# Mutating a nanobody against TonB

The target was TonB from Desulfovibrionaceae, an energy transducer of the kind that powers transport across the bacterial outer membrane.

Target sequence, possibly a single domain: MPPSAHVGQGPAAPVPGRVGAFLAYEMDQVDQRPSIVRRSSVEYPSRARRRAIEGRVVVQLVVDTEGRARECRIRSAEPGGWFEEAALAAAEKMRFMPGRIKGKAVNTVVLVPFSFSLR

Starting nanobody (VHH): EVQLVESGGGLVQPGRSLTLSCAASGFTVSSSLMGWYRQAPGKQRELVAAILNDSTLYADSVKGRFTISRDNAKNSIYLQMNSLRPEDTALYYCAKLEPSLYVISPDDDNDYWGQGTQVTVSS

Modelled complex:
């Protein structure tokens, strides 16, 4: 069990923020972070493969209380214009163990990095 | 030397029950993300159920019929399968999953899998 970072100070009740249609907590506000339980293969775009373009996309999404990815959107893409659609498609198929506060499942905002590498 | 050994599969009639067991060694199941997956012939492996700490998650197709559980003293997980249907026929695998949000190519997968136990639901 990893040690707690800030033992000894009374906790402020975490407050969720609005993300689209959801009230969701940040990852540092939950007691148990979401974890991937259904992998999604990321399809390498053929035009990027032919040109040997590699990249990274960060998708922001809400893991809901049933472990489904909601409100998927691009947070960053480097380079832009090559991998966003593939990353969003993969993210939408993922399934997660939901985040929890005091044993209760809560909506959680997560950032999911996708790497596109040819080796 | 992580090892996962499934047992309890067999041939059963529709509507009956089975309990699958997975004995783990080389790590402690109590603090691990564990799951049951299944693969029918010609299909991809799919999630059935997962457990982490006191949290459980089920595929929609088995919700209400299957229950995952853990026995920390025996370092084992179980899958109670009730109201079995022919579409539940598959090779069932126990897995230890890496609890990561990092999604990369399949070559970076650090999950561990058992050999599987066959469940056949037929009249």
């Amino acid at each position: 069990m990893p040690p707690s970072a800030h033992v000894g100070q009374g906790p402020a009740a975490p407050v969720p923020g609005r993300v689209g249609a959801f009230l969701a907590y940040e990852m540092d506000q939950v007691d148990q972070r979401p974890s991937i339980v259904r992998r999604s293969s990321v399809e390498y775009p053929s035009r990027a493969r032919r040109r040997a373009i590699e990249g990274r996309v960060v998708v922001q999404l809400v893991v809901d209380t049933e472990g489904r990815a909601r409100e998927c959107r691009i947070r960053s893409a480097e380079p832009g214009g090559w991998f966003e659609e593939a990353a969003l498609a993969a993210a939408e198929k993922m399934r997660f163990m939901p985040g929890r506060i005091k044993g209760k499942a809560v909506n959680t905002v997560v950032l999911v990095p996708f790497s596109f590498s040819l080796r | 030397e992580v090892q996962l050994v499934e047992s309890g599969g067999g041939l059963v009639q529709p509507g009956r029950s089975l309990t699958l067991s997975c004995a783990a060694s080389g790590f402690t199941v109590s603090s691990s993300l564990m799951g049951w997956y299944r693969q029918a012939p010609g299909k991809q492996r799919e999630l059935v159920a997962a457990i982490l700490n006191d949290s459980t998650l089920y595929a929609d197709s088995v919700k209400g019929r299957f229950t995952i559980s853990r026995d920390n003293a025996k370092n084992s997980i179980y899958l109670q399968m009730n109201s079995l249907r022919p579409e539940d026929t598959a090779l069932y695998y126990c897995a230890k999953l890496e609890p990561s949000l990092y999604v990369i190519s399949p070559d970076d997968d650090n999950d561990y899998w058992g050999q599987g136990t066959q469940v056949t639901v037929s009249s």

All structures and outcomes here were computed, so they are plausible predictions that no measurement has checked. Residues are numbered sequentially along each chain, without an antibody numbering scheme.

The site lay mostly on TonB strands, around S35–R38, R95–M97 and V110–S115. Binder residues L33, L47, A50 and L97 surrounded target V37, whose backbone formed a hydrogen bond with binder Y37. The binder's CDR2 loop met target Q32, R95, M97 and R100, while CDR3 ran alongside target P113. Each round mutated the working design, meaning the best one found up to then.

1. The model's output for S55W with D111E was greatly impaired binding. Binder S55 had hydrogen-bonded to target Q32 and R100, and binder D111 had formed a salt bridge with target R39. The variant could not be placed reliably. Tryptophan may have crowded the serine's niche, or the longer glutamate may have strained the bridge. Neither mutation was kept.

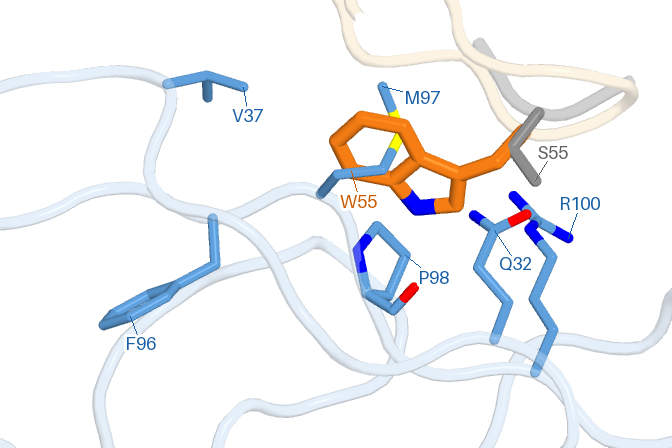
S55W overlaid on the earlier pose near target Q32, M97 and R100, with the old side chain gray, the new one orange and target residues blue. These views use one predicted model apiece and draw its polar contacts as dashes; the text goes by what most predictions agree on, which may be fewer bonds.

2. Where L33F and S55E were made, predicted affinity dropped steeply, and both were discarded. No dependable pose emerged. Glutamate might seem a natural partner for target R100, but it is much longer than serine, and phenylalanine may have been too bulky where binder L33 had rested on target V37.

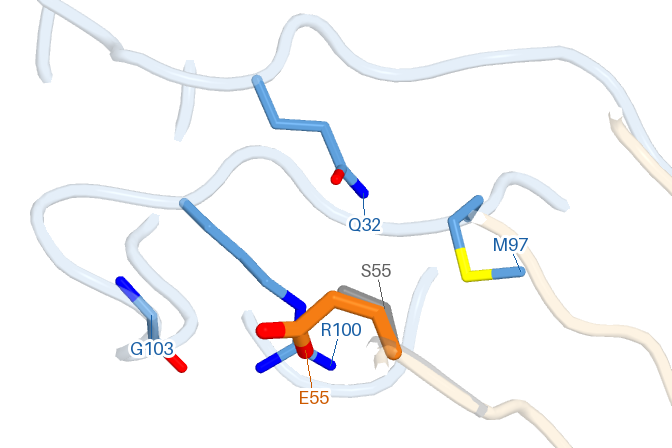
S55E overlaid on the earlier pose beside target Q32, M97 and R100.

3. With L33D and Y58L, the binder was predicted to hold the target far less firmly, and its placement became uncertain. Aspartate put a charge where leucine had covered the nonpolar target V37, a plausible cost because charged groups resist leaving water. Binder Y58 had only grazed target R95. The starting design stayed.

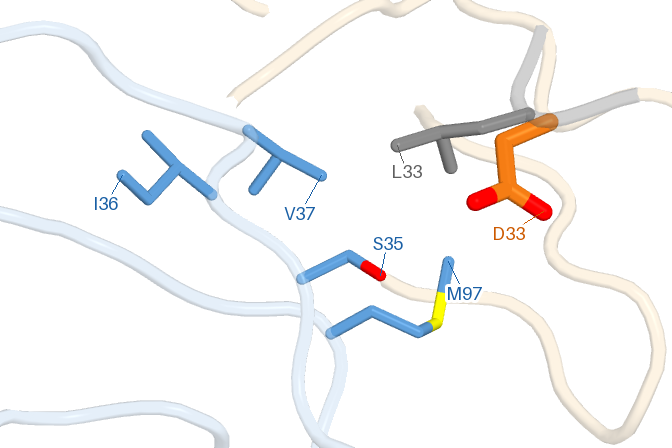
L33D overlaid on the earlier pose near target S35, I36 and V37.

4. The binder was next modified through Y58K and P99R, and its computed affinity fell sharply. Binder Y58 and P99 had only brushed target R95 and S35, respectively, so lost contacts explained little, and the variant had no trustworthy pose. Added positive charge may have suited this arginine-rich site poorly. The pair was dropped.

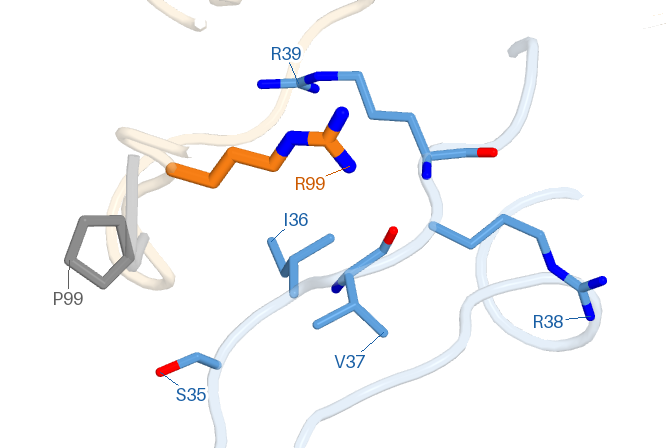
P99R beside the target stretch from S35 to R39.

5. For L33I with D109E, the model reported impaired binding. Binder L33 had lain against target V37, whereas binder D109 had no lasting contact. Isoleucine branches closer to the backbone than leucine and may have fitted less well, although without a reliable pose this remained a guess. Neither mutation was retained.

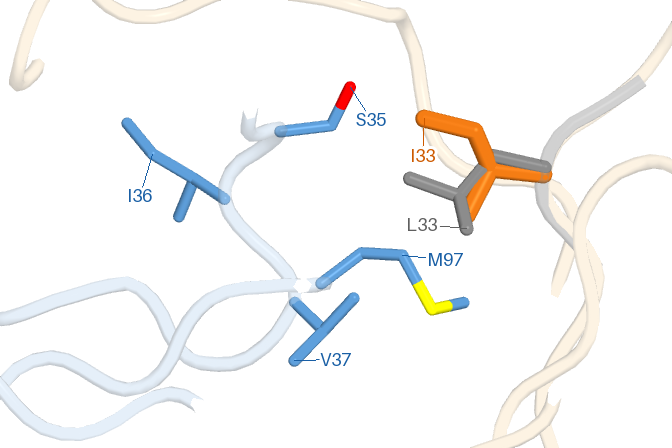
L33I near target S35, I36, V37 and M97.

6. Where V103I and D109Y were made, predicted affinity climbed. Binder Y109 now lay against target R39, plausibly because an aromatic ring pairs well with arginine's flat charged group. Binder V103 had touched target M94 and F114 and shared a backbone hydrogen bond with target P113, yet I103 showed no consistent contact in this model. The contacts pointed to the tyrosine without isolating it. Both mutations entered the working design.

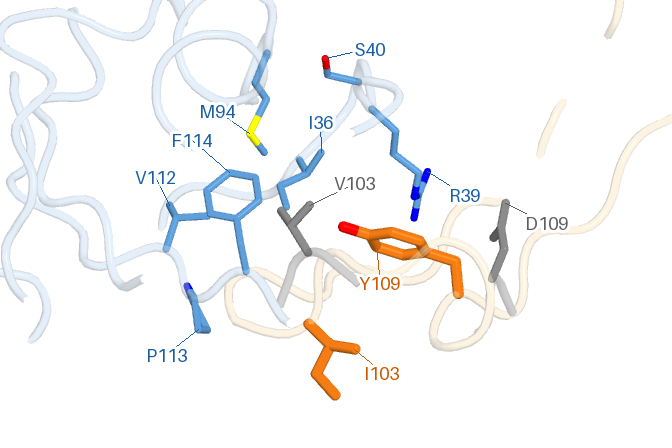
V103I and D109Y with target R39, M94, P113 and F114.

7. With E98D and I104L, the modelled binder held the target more firmly, and both were carried forward. Binder D98 preserved the glutamate's backbone hydrogen bond to target R39. Binder position 104 traded contact with target V112 and F114 for contact with target S115. These modest changes did not clearly explain the gain.

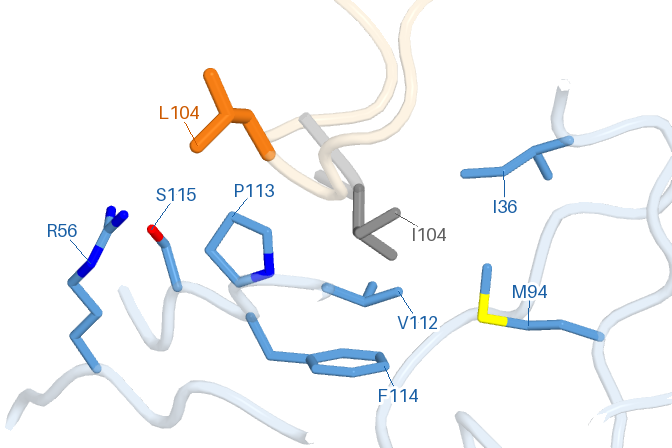
I104L near target V112, F114 and S115.

8. A50V and L57F were introduced together, and computed affinity fell. Binder V50 reached target M97 as well as V37, and binder F57 spread from target M97 onto V37, E66, G67 and P98. Meanwhile, binder L33 and L97 lost their hold on target V37. The larger side chains may have displaced their neighbours, a reminder to look beyond the mutated residue. Both were set aside.

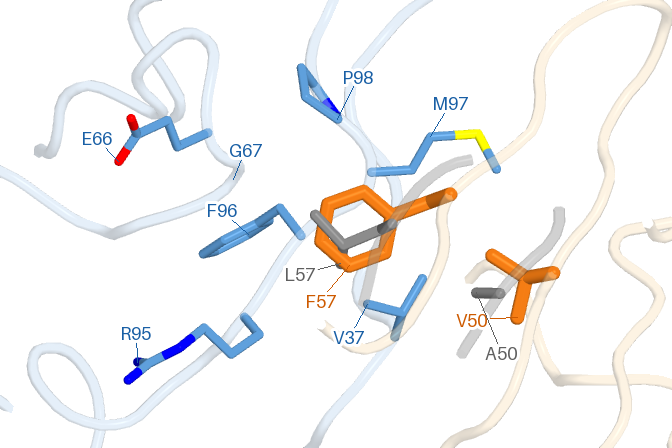
L57F and A50V with target V37, E66, M97 and P98.

9. The model's output for I103V with D108W was improved binding, and this became the working design. Binder I103 had by now settled against target I36, M94 and F114, with a backbone bond to P113. The restored valine kept all but the I36 contact and added a backbone bond to target S115. Binder S105 also paired its backbone with target S115 and S117, suggesting a longer strand-like pairing. Binder W108, like the aspartate before it, had no stable contact, so its share was unclear.

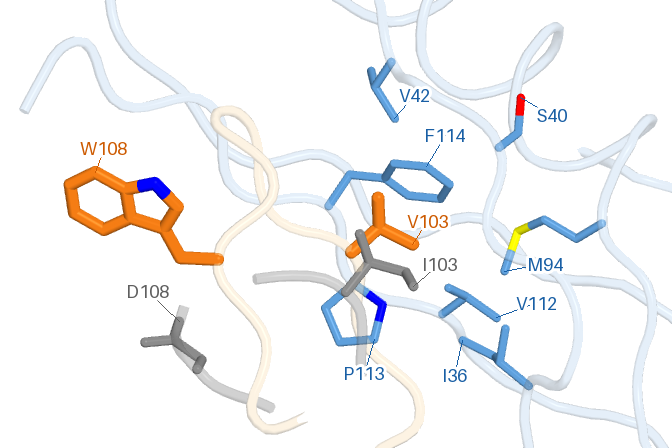
I103V and D108W with target I36, M94, P113 and F114.

10. Where L33I and Y109I were made, predicted affinity declined, and neither was kept. Binder position 33 shifted from target V37 to S35, while I109 still touched target R39. Although binder Y102 gained target S115, binder L101 lost target M27 and S35, and binder V103 lost target M94. Keeping side chains hydrophobic was apparently not enough to keep the fit.

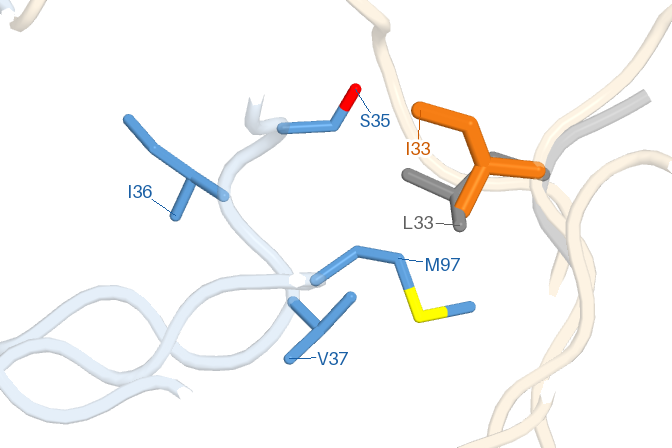
L33I beside target S35, I36 and V37.

11. With S55G and S105P, the binder was predicted to grip the target more firmly, and both were adopted. Binder G55 gave up hydrogen bonds to target Q32 and R100. Binder P105 gave up backbone bonds to target S115 and S117, along with contact with F116. Binder L52 gained contact with target M97, but the contacts hardly accounted for the improvement. Glycine may have eased the CDR2 turn, or proline may have stiffened CDR3 in a useful shape.

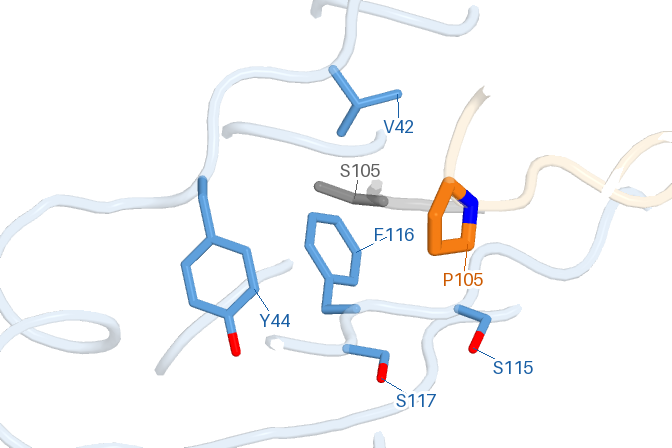
S105P near target S115, F116 and S117.

12. The binder was modified through Y102V and V103L, and its expected affinity fell. Binder V102 still met target P113. Binder L103 kept target F114 but moved from M94 to R39 and V42, losing the backbone bonds to target P113 and S115. Leucine favors strand geometry less than valine or isoleucine, which may have loosened the pairing. The working design stood.

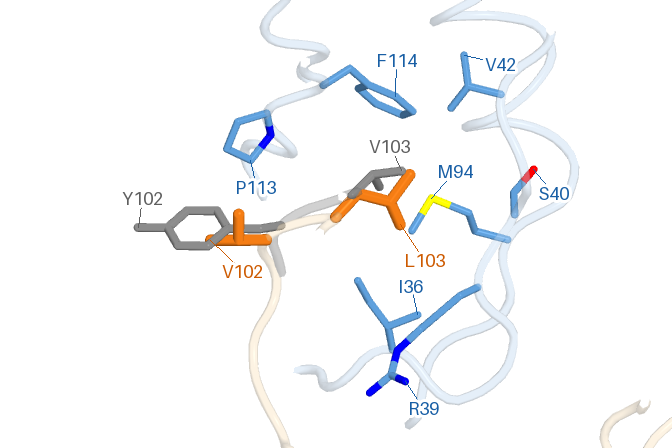
V103L and Y102V with target R39, V42, M94, P113 and F114.

13. For L101V with L104R, the model returned impaired binding, and the pair was rejected. Binder L101 had nestled among target M27, S35, I36, F96 and V110, whereas the shorter valine reached only I36 and V110, probably underfilling this largely nonpolar pocket. Binder position 104 went from a glancing touch on target S115 to no regular contact.

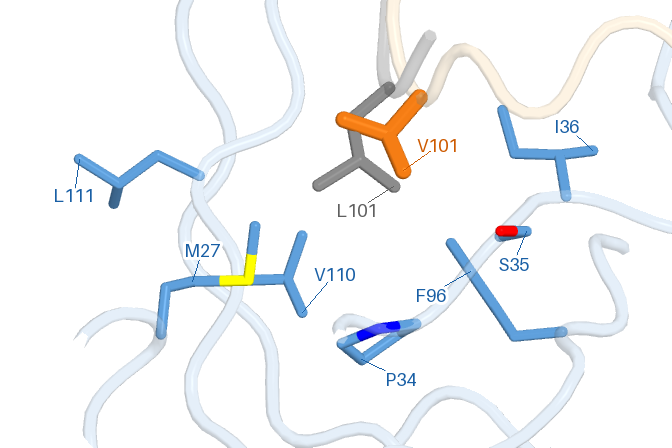
L101V among target M27, I36, F96 and V110.

14. Where L57K and W108D were made, predicted affinity plunged, leaving no credible pose. Binder L57 had rested on target R95 and M97, and binder W108 had by this stage come to lie on target S117. Both mutations replaced packing surface with charge, and lysine may also have been repelled by target R95. Neither went forward.

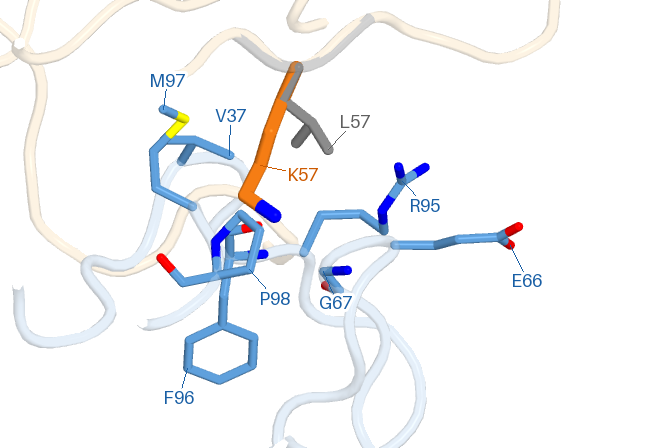
L57K overlaid on the earlier pose near target E66, R95 and M97.

15. With Y102G and Y109D, the modelled binder held the target less firmly. Binder G102 only skimmed target I36 and P113, where the tyrosine had leaned on the proline, and binder D109 lost target R39 despite its opposite charge. Binder V103 also lost target M94 and its backbone bond to S115. New contacts from binder L97 and L104 apparently did not compensate, so both tyrosines stayed.

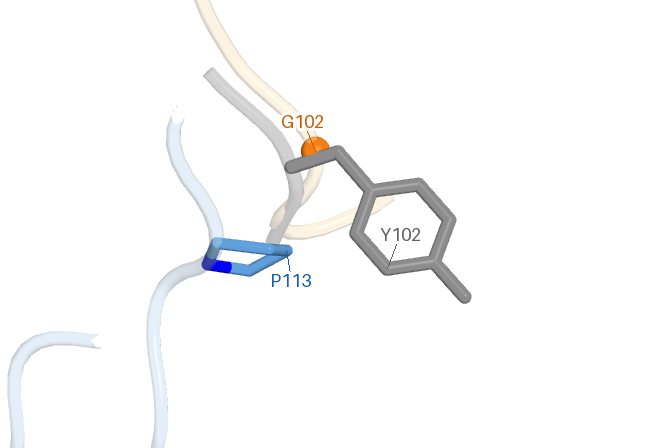
Y102G beside target P113.

16. I51W and L97M were introduced, and computed affinity fell a long way. Binder I51 had been at the fringe of target M97, and binder L97 at the fringe of target I36 and V37. Such faint contacts explained little, and no convincing pose was found. Tryptophan may have disturbed the nanobody's own packing beneath CDR2. Both were discarded.

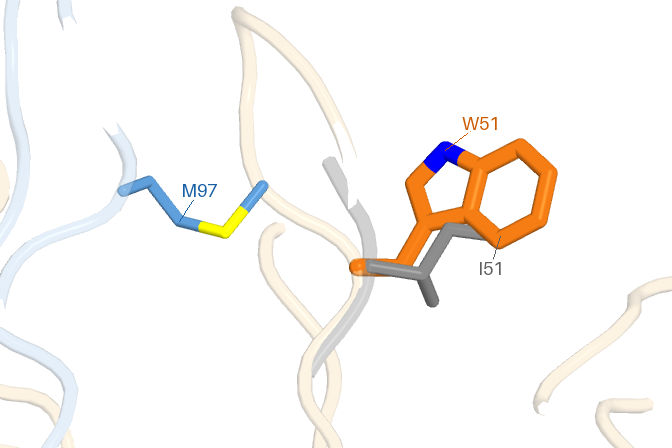
I51W overlaid on the earlier pose near target M97.

17. The model's output for L52I with Y102F was essentially unaltered binding, so the working design was retained. Binder I52 kept target M97 but lost Q32, and binder F102 sat on target P113 as tyrosine had. The hydroxyl therefore seemed dispensable, although opposing effects of the two mutations could have cancelled.

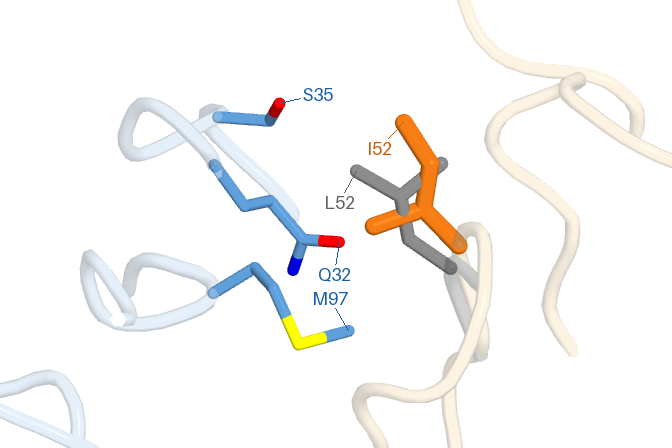
L52I near target Q32, S35 and M97.

18. Where N53G and Y109D were made, predicted affinity dropped sharply, and neither was kept. Binder position 53 lost its hydrogen bond to target Q32, and position 109 again lost target R39. As in round 15, binder L97 gained target V37 while binder V103 lost target M94. The steeper fall here hinted that the asparagine mattered, though it was never changed alone.

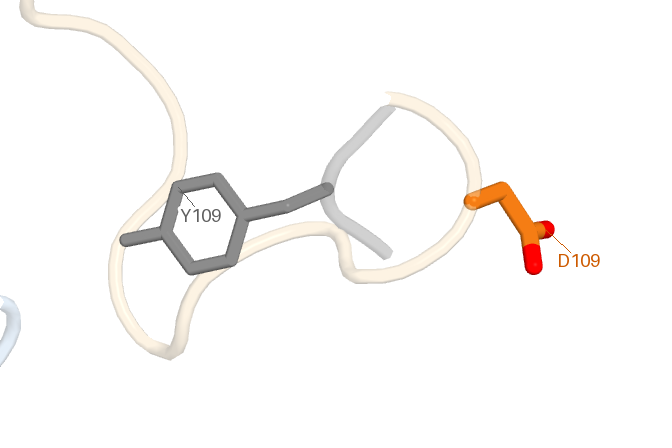
Y109D with the old binder overlaid on the new pose and no target residue near enough to draw.

The best design was the one reached in round 11, carrying S55G, E98D, I104L, S105P, D108W and D109Y. It was predicted to bind far better than the start, with moderate confidence in the modelled interface.

Final sequence: EVQLVESGGGLVQPGRSLTLSCAASGFTVSSSLMGWYRQAPGKQRELVAAILNDGTLYADSVKGRFTISRDNAKNSIYLQMNSLRPEDTALYYCAKLDPSLYVLPPDWYNDYWGQGTQVTVSS

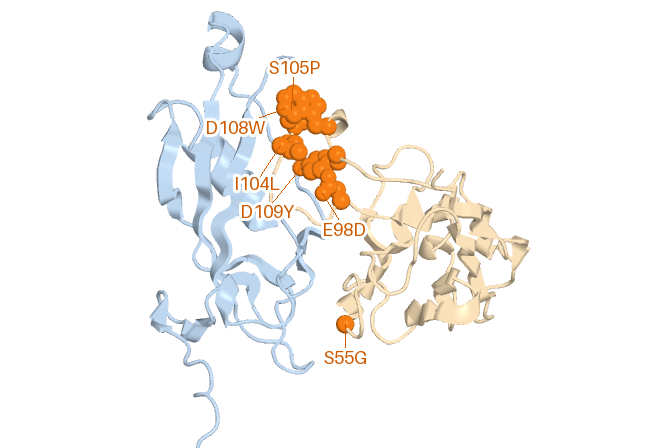
The final complex, with TonB pale blue, the binder pale orange and side chains that differ from the start as orange spheres.

Because mutations always came in pairs, preferences at single positions remained inferences. The predictions favored a snug nonpolar cluster around target V37, made of binder L33, L47 and a small A50, with binder Y37 bonding to the target backbone. Nearby, they favored aliphatic side chains at binder 52 and 57 against target M97, a hydrogen-bonding asparagine at binder 53 for target Q32, and a very small residue at binder 55. Salt bridges from binder D60 to target R68 and from binder D111 to target R39 were present in both the starting and final designs.

In CDR3, the predictions favored leucine at 101 to fill the pocket by target F96, and valine at 103 with its backbone paired to target P113 and S115. They also favored aromatic rings at binder 102, 108 and 109, against target P113, S117 and R39, respectively. They disfavored variants that replaced binder L33, added bulk at binder 50, 51, 55 or 57, shortened binder 101 or 102, or put a charge where a leucine or an aromatic ring had lain against TonB.